# Mutations in a minibinder against a Consotaella salsifontis receiver domain

The surface covered by the binder consisted mainly of a target helix bearing exposed hydrophobic side chains flanked by acidic ones, together with nearby loop and strand residues. The target was a response regulator receiver domain-containing protein from Consotaella salsifontis, and the binder was a 63-residue minibinder. All structures and outcomes were computational predictions, and none was measured in an experiment.

Target sequence: MTSGGRVGNLSESLRNPIPMSRFNGKKILVVEDEFMIAIDIEASLEELGANVACAGTLERALEAVESDRFDGVVLDLNLAGKEVYPVADILARQGIPFFFHTGHGVKSVLRNRYPDAVVCQKPCLSHELVDALASVMMKTADA

Starting binder: QSSRERYLRRYIRRQLRHLLRKARRRGDEELAEMIREALGMEDVEEQREALREIAEEFGYPSR

Predicted structure:
């Protein structure tokens, strides 16, 4: 087994985790109003090859989904007291895969409104978030 | 120092190291120097504030 020719970070990313290379070249939007959480999610996804954009307000998230095409979206349910549903509704209509990254369970409400949505409850380990995103991206590809 | 404070310090340092890699990749040596200075801070609250300021320079959310 050859270690990568670079620092150990590359070697770790080349270990055989469950389909992590599938984010290589993918454009992901992270909608999150807390910078430490946004940085953490970005770092995890970029390590797996994703191109990540962050939006910290409802208005910026709406602008992002209208101006770019994303392969997947991570949605915080609440952005500084505003609910993210307008963004989720656009993504659902456009068939863009997304999941909710939320602090508290409103799972029955979300399931009723977005029956195919996945919910990752905070605190969410980085591998749990990656698995949730991969899951929704696979389901949408089946449609 | 409490175990919560040690955990927070480790978490902040991890984020600063991620941002240092980004600054270096962009060739932004001035920002990289700010980040190295923040990594050397002893006070957790001071380090947290430095992280917030650096994150603003990158354009991350303000909260």
């Amino acid at each position: 087994m050859t270690s990568g020719g670079r620092v150990g970070n590359l070697s770790e990313s080349l270990r055989n985790p469950i389909p992590m290379s599938r984010f290589n070249g993918k454009k992901i939007l992270v909608v999150e109003d807390e910078f430490m959480i946004a940085i953490d999610i970005e770092a995890s996804l970029e390590e797996l090859g994703a191109n990540v954009a962050c939006a910290g307000t409802l208005e910026r998230a709406l602008e992002a989904v209208e101006s770019d095409r994303f392969d997947g979206v991570v949605l915080d349910l609440n952005l500084a007291g505003k609910e993210v549903y307008p963004v989720a509704d656009i993504l659902a209509r456009q068939g863009i895969p997304f999941f909710f990254h939320t602090g508290h369970g409103v799972k029955s409400v979300l399931r009723n409104r977005y029956p195919d949505a996945v919910v990752c409850q905070k605190p969410c380990l980085s591998h749990e978030l990656v698995d949730a995103l991969a899951s929704v991206m696979m389901k949408t590809a089946d449609a | 120092q409490s175990s919560r404070e040690r955990y927070l310090r480790r978490y902040i340092r991890r984020q600063l190291r991620h941002l240092l890699r980004k600054a270096r990749r962009r060739g932004d040596e001035e920002l990289a120097e700010m980040i190295r200075e923040a990594l050397g801070m002893e006070d957790v609250e001071e380090q947290r504030e430095a992280l917030r300021e650096i994150a603003e320079e990158f354009g991350y959310p303000s909260r």

Each round placed one binder mutation in the parent, the best design up to that point. A mutation was carried forward only if it improved on that parent.

## Helix 1 beside target M36 and D40

Round 1 tested Y11R in helix 1, where the tyrosine had rested against target M36 and D40 and hydrogen-bonded to the M36 backbone. The mutant was expected to be a stronger binder and became the parent. Arginine stayed against M36 and formed a salt bridge with D40, probably pairing with this acid better than a neutral ring could.

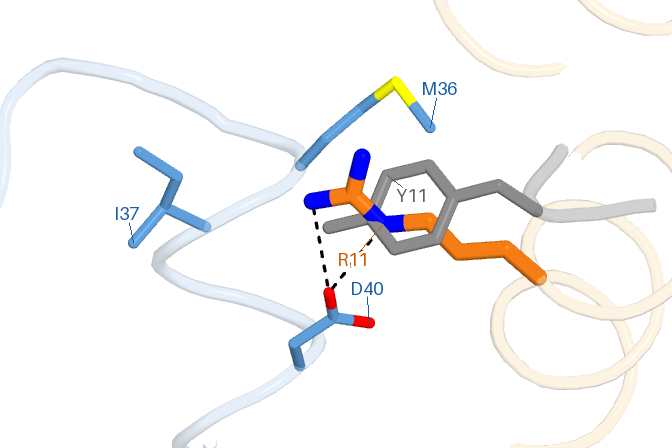
Y11R near target M36, I37 and D40, with the old side chain gray, the new one orange and target residues blue. Only one of the repeated predictions is pictured each time, with dashes for its possible hydrogen bonds; the discussion ignores those that don't recur across predictions.

In round 2, Q15V replaced a glutamine that touched target M36 and I39 and hydrogen-bonded to D40 and the M36 backbone. The prediction was for weaker binding. Valine retained only the I39 contact, and although binder R14 gained a salt bridge with target D40, the short, branched side chain apparently covered too little of the target helix.

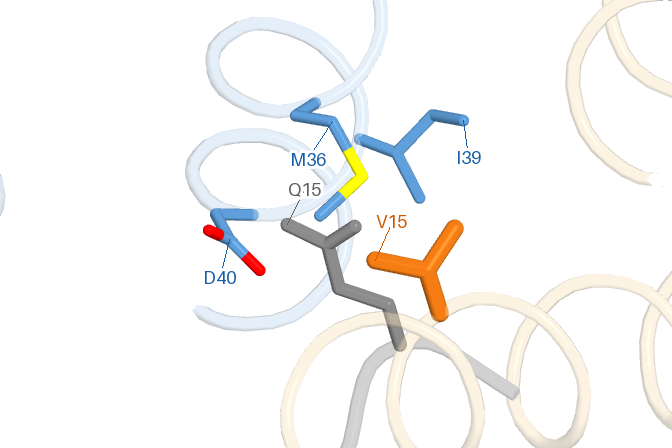
Q15V with target M36, I39 and D40.

## The hydrophobic patch at target F35, M36 and I39

Round 3 introduced A55L in helix 3, at an alanine lying against target F35. This design was expected to be a far weaker binder. It could not be placed reliably on the target, so no contacts were available to explain the loss. Leucine's particular branched shape may have fitted poorly here.

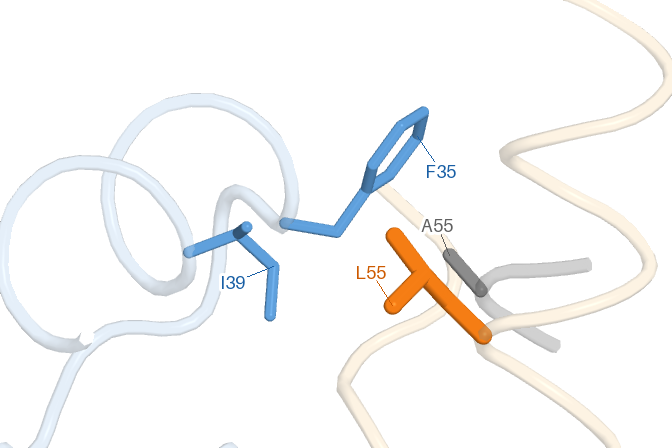
A55L with target F35 and I39.

Binder L19, in helix 1, only grazed target I39, and round 4 tested L19Y there. A weaker binder was expected. Tyrosine lay against I39 and hydrogen-bonded to target E42, but contacts shifted elsewhere. Despite some gains, binder A55, Y60 and R63 lost packing against target F35, I39 and D33, respectively, suggesting that the ring disturbed the overall fit.

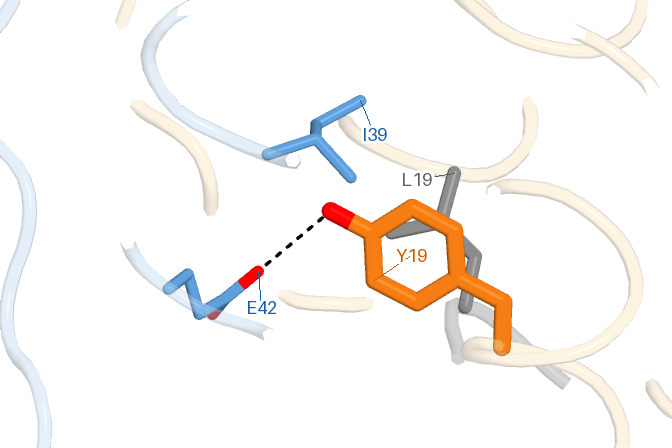
L19Y with target I39 and E42.

Round 5 exchanged the same leucine at the edge of target I39 for glutamine (L19Q). Predicted binding fell sharply, and no dependable bound arrangement emerged. Since the leucine had made so little direct contact, its hydrophobicity may have mattered for supporting the binder's own structure.

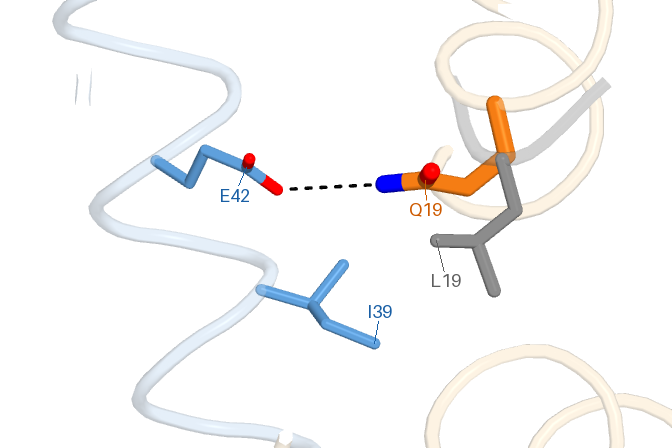
L19Q with target I39 and E42.

Q15M, in round 6, removed the amide that hydrogen-bonded to target M36 and D40. The mutant was expected to bind about as well as the parent. Methionine lay along target M36, I39 and D40, and binder R14 gained a salt bridge with D40. Set beside the valine result, this suggested that reach mattered more than the hydrogen bonds themselves.

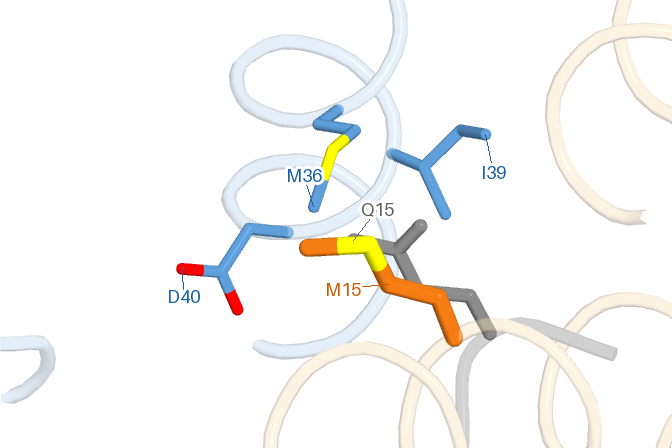
Q15M with target M36, I39 and D40.

Round 7 returned to the leucine that brushed target I39, with L19V. The result was expected to be a weaker binder. Valine touched target F35 and I39, and some contacts appeared elsewhere, but binder R11, R52 and Y60 lost packing against target M36, F35 and I39, respectively. The smaller residue may have let the binder settle differently.

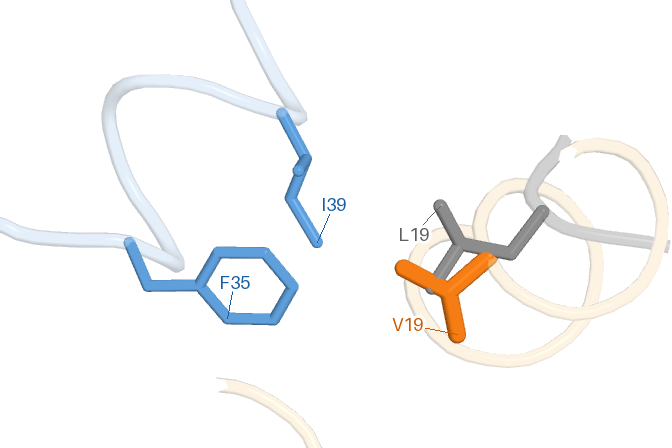
L19V with target F35 and I39.

In round 8, R52Y altered a helix 3 arginine that leaned on target F35. Binding was predicted to weaken. Tyrosine still met F35, but binder R63 lost its packing and salt bridge with target D33, so the cost may have arisen indirectly at the binder's C terminus.

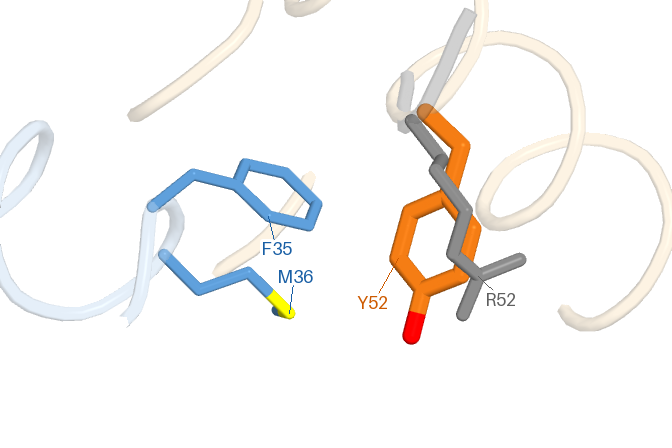
R52Y with target F35 and M36.

Round 9 tried L19M at the leucine bordering target I39. Expected binding was essentially unchanged, and leucine was retained. Methionine made contact with I39 without rearranging the rest of the interface. Together, the variants implied that position 19 suited a nonpolar side chain of roughly leucine's size.

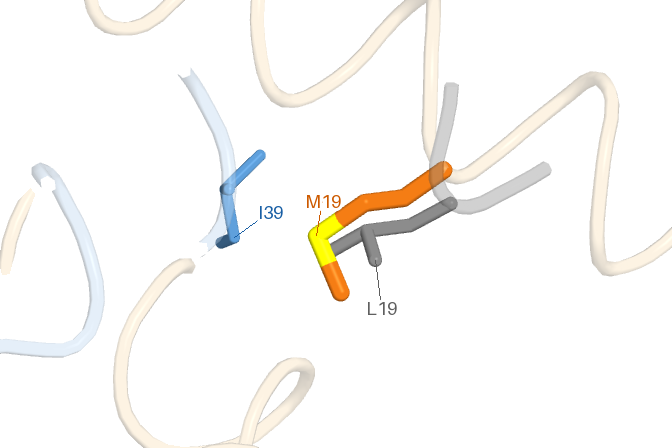
L19M with target I39.

## Helix 1 beside target E42 and A43

Round 10 applied H18Y to a histidine that hydrogen-bonded to target E42 and touched A43. This mutant was expected to be a stronger binder, and H18Y joined Y11R in the parent. Tyrosine lay across target I39, E42 and A43 and hydrogen-bonded to E42 and E46. Its larger ring probably covered more nonpolar surface while carrying a hydrogen-bond donor out to the glutamates.

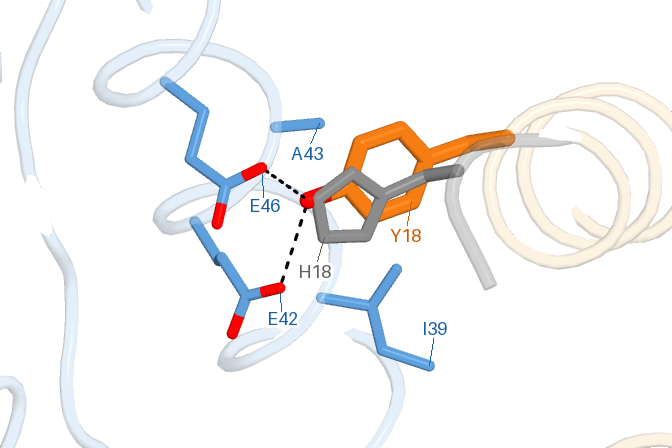
H18Y with target I39, E42, A43 and E46.

## The binder's termini and helix 3

In the binder's C-terminal loop, Y60 contacted target I39, E42 and C54 and hydrogen-bonded to E42. Round 11 tested Y60L, which was expected to bind much like the parent. Leucine kept the I39 and C54 contacts. Binder P61 lost contact with target F35, but binder K22 gained a salt bridge with target E46 and binder L51 reached I39, perhaps offsetting the losses.

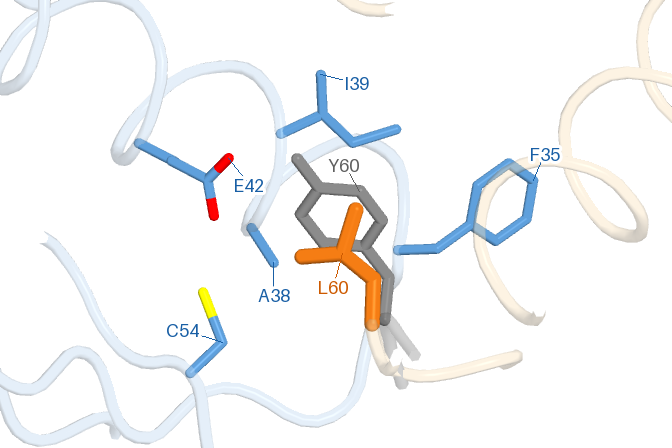
Y60L with target F35, A38, I39, E42 and C54.

Round 12 introduced S3P at the start of helix 1, where serine had no persistent contact with the target. Predicted binding stayed about level. Proline made no lasting contact either, and it was probably tolerated because a helix's first turn does not need the backbone NH that proline lacks.

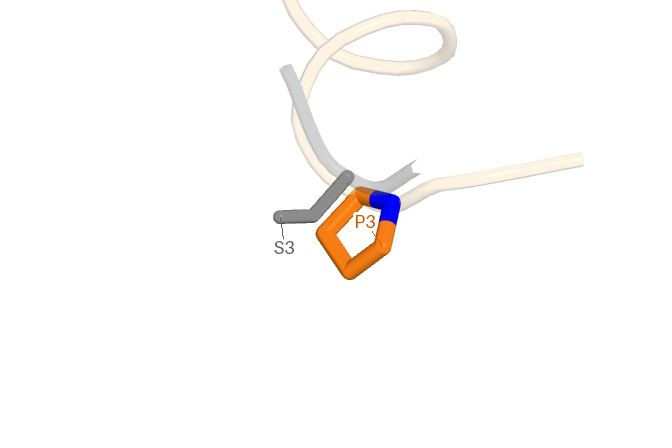
S3P, with no target residue near enough to draw.

In round 13, A55K replaced the alanine facing target F35. The design was expected to be neither a stronger nor a weaker binder. Lysine maintained the F35 contact, possibly because its flexible, unbranched chain could bend away from crowding. Size alone therefore seemed not to explain A55L, although that mutation had been made in an earlier parent.

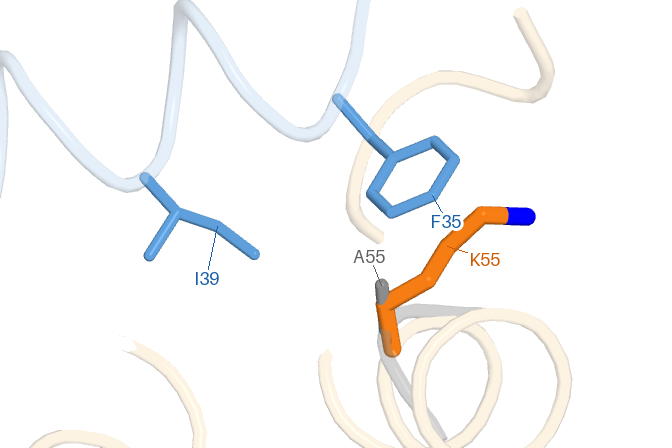
A55K with target F35 and I39.

Y60S, in round 14, removed the ring that lay against target I39, E42 and C54. A weaker binder was predicted. Serine did not consistently reach the target, and neighboring binder P61 lost contact with target D33, F35 and A38. Given that leucine had been tolerated, a sizable hydrophobic group seemed necessary to seat this loop.

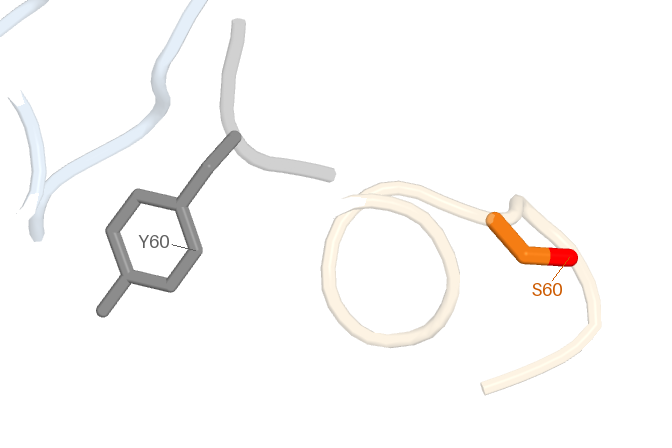
Y60S, with the old binder laid onto the new pose and no target residue near enough to draw.

Round 15 tested A55Y at the alanine adjoining target F35. The mutant was expected to bind more weakly. Tyrosine touched target F35 and I39, and other contacts formed, but binder Y60 lost packing against target I39 and E42, as did binder P61 against target D33. The rigid ring probably competed with the loop for space.

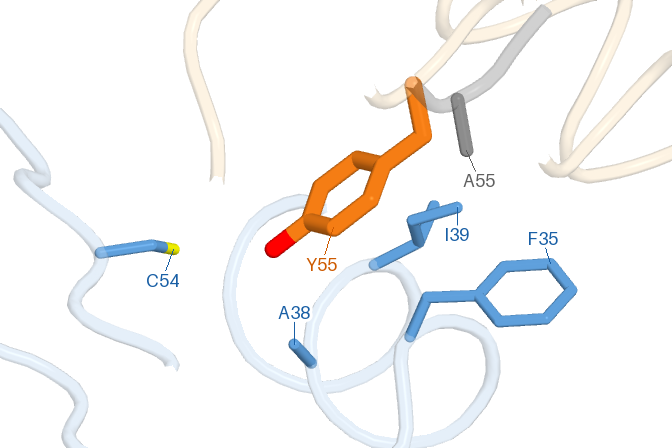
A55Y with target F35, A38, I39 and C54.

The binder's terminal R63 lay against target D33 and E34, with a backbone-to-backbone hydrogen bond to D33. R63K, in round 16, left expected binding about the same. Lysine touched both acids and formed a salt bridge with D33, while the backbone bond and binder P61's contact with target F35 were lost. Either positive side chain appeared to suit this acidic loop.

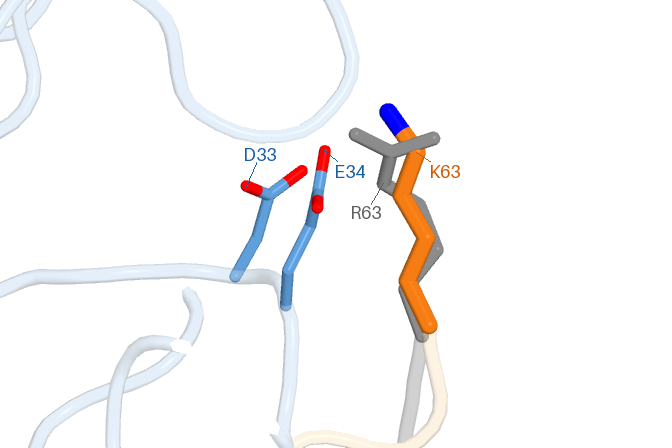
R63K with target D33 and E34.

In round 17, R52N shortened the arginine resting on target F35. This variant was expected to be a weaker binder. Asparagine still touched F35, but binder R63 lost its backbone hydrogen bond to target D33. As with R52Y, the change hinted that arginine at position 52 helped to position the C terminus.

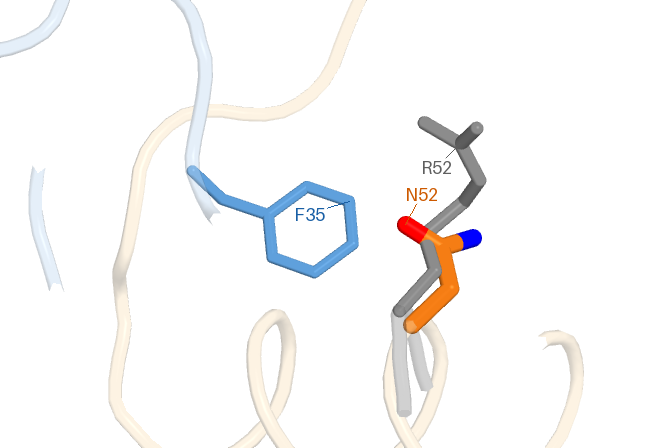
R52N with target F35.

## The interface as a whole

The best design was that of round 10, carrying Y11R and H18Y. It was expected to be a far stronger binder than the starting design, and its interface was predicted with confidence.

Final binder: QSSRERYLRRRIRRQLRYLLRKARRRGDEELAEMIREALGMEDVEEQREALREIAEEFGYPSR

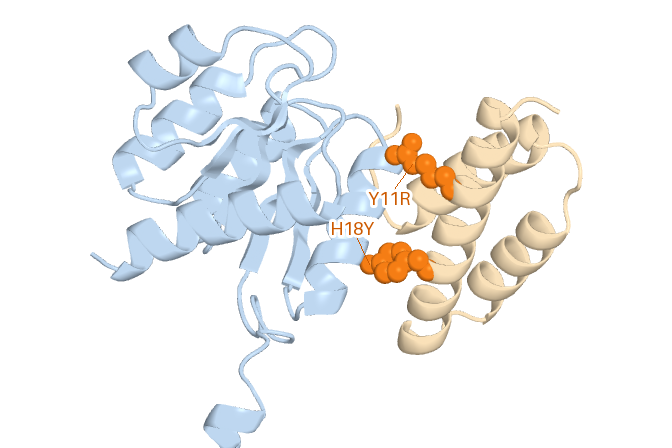
The final complex, with the target pale blue, the binder pale orange and side chains that differ from the start as orange spheres.

The predictions favored a binder that covered target F35, M36 and I39 while offering positive charges or hydrogen-bond donors to the surrounding acids. On binder helix 1, this meant arginine at position 11 for target M36 and D40, a long side chain such as glutamine or methionine at 15, and tyrosine at 18 for target I39, E42, A43 and E46. Leucine or methionine suited position 19, and binder K22 and R25 paired with target E42 and E46.

On binder helix 3, L51, R52 and A55 surrounded target F35, with arginine preferred at 52 and alanine or lysine accepted at 55. The binder's C-terminal loop was modelled best with tyrosine or leucine at 60 and arginine or lysine at 63, while the unmutated P61 spread over the target's loop region. The predictions disfavored valine at 15, serine at 60, tyrosine, glutamine or valine at 19, tyrosine or asparagine at 52, and leucine or tyrosine at 55. Several of these added local contacts while displacing others, so larger side chains were favored only where they left the rest of the interface in place.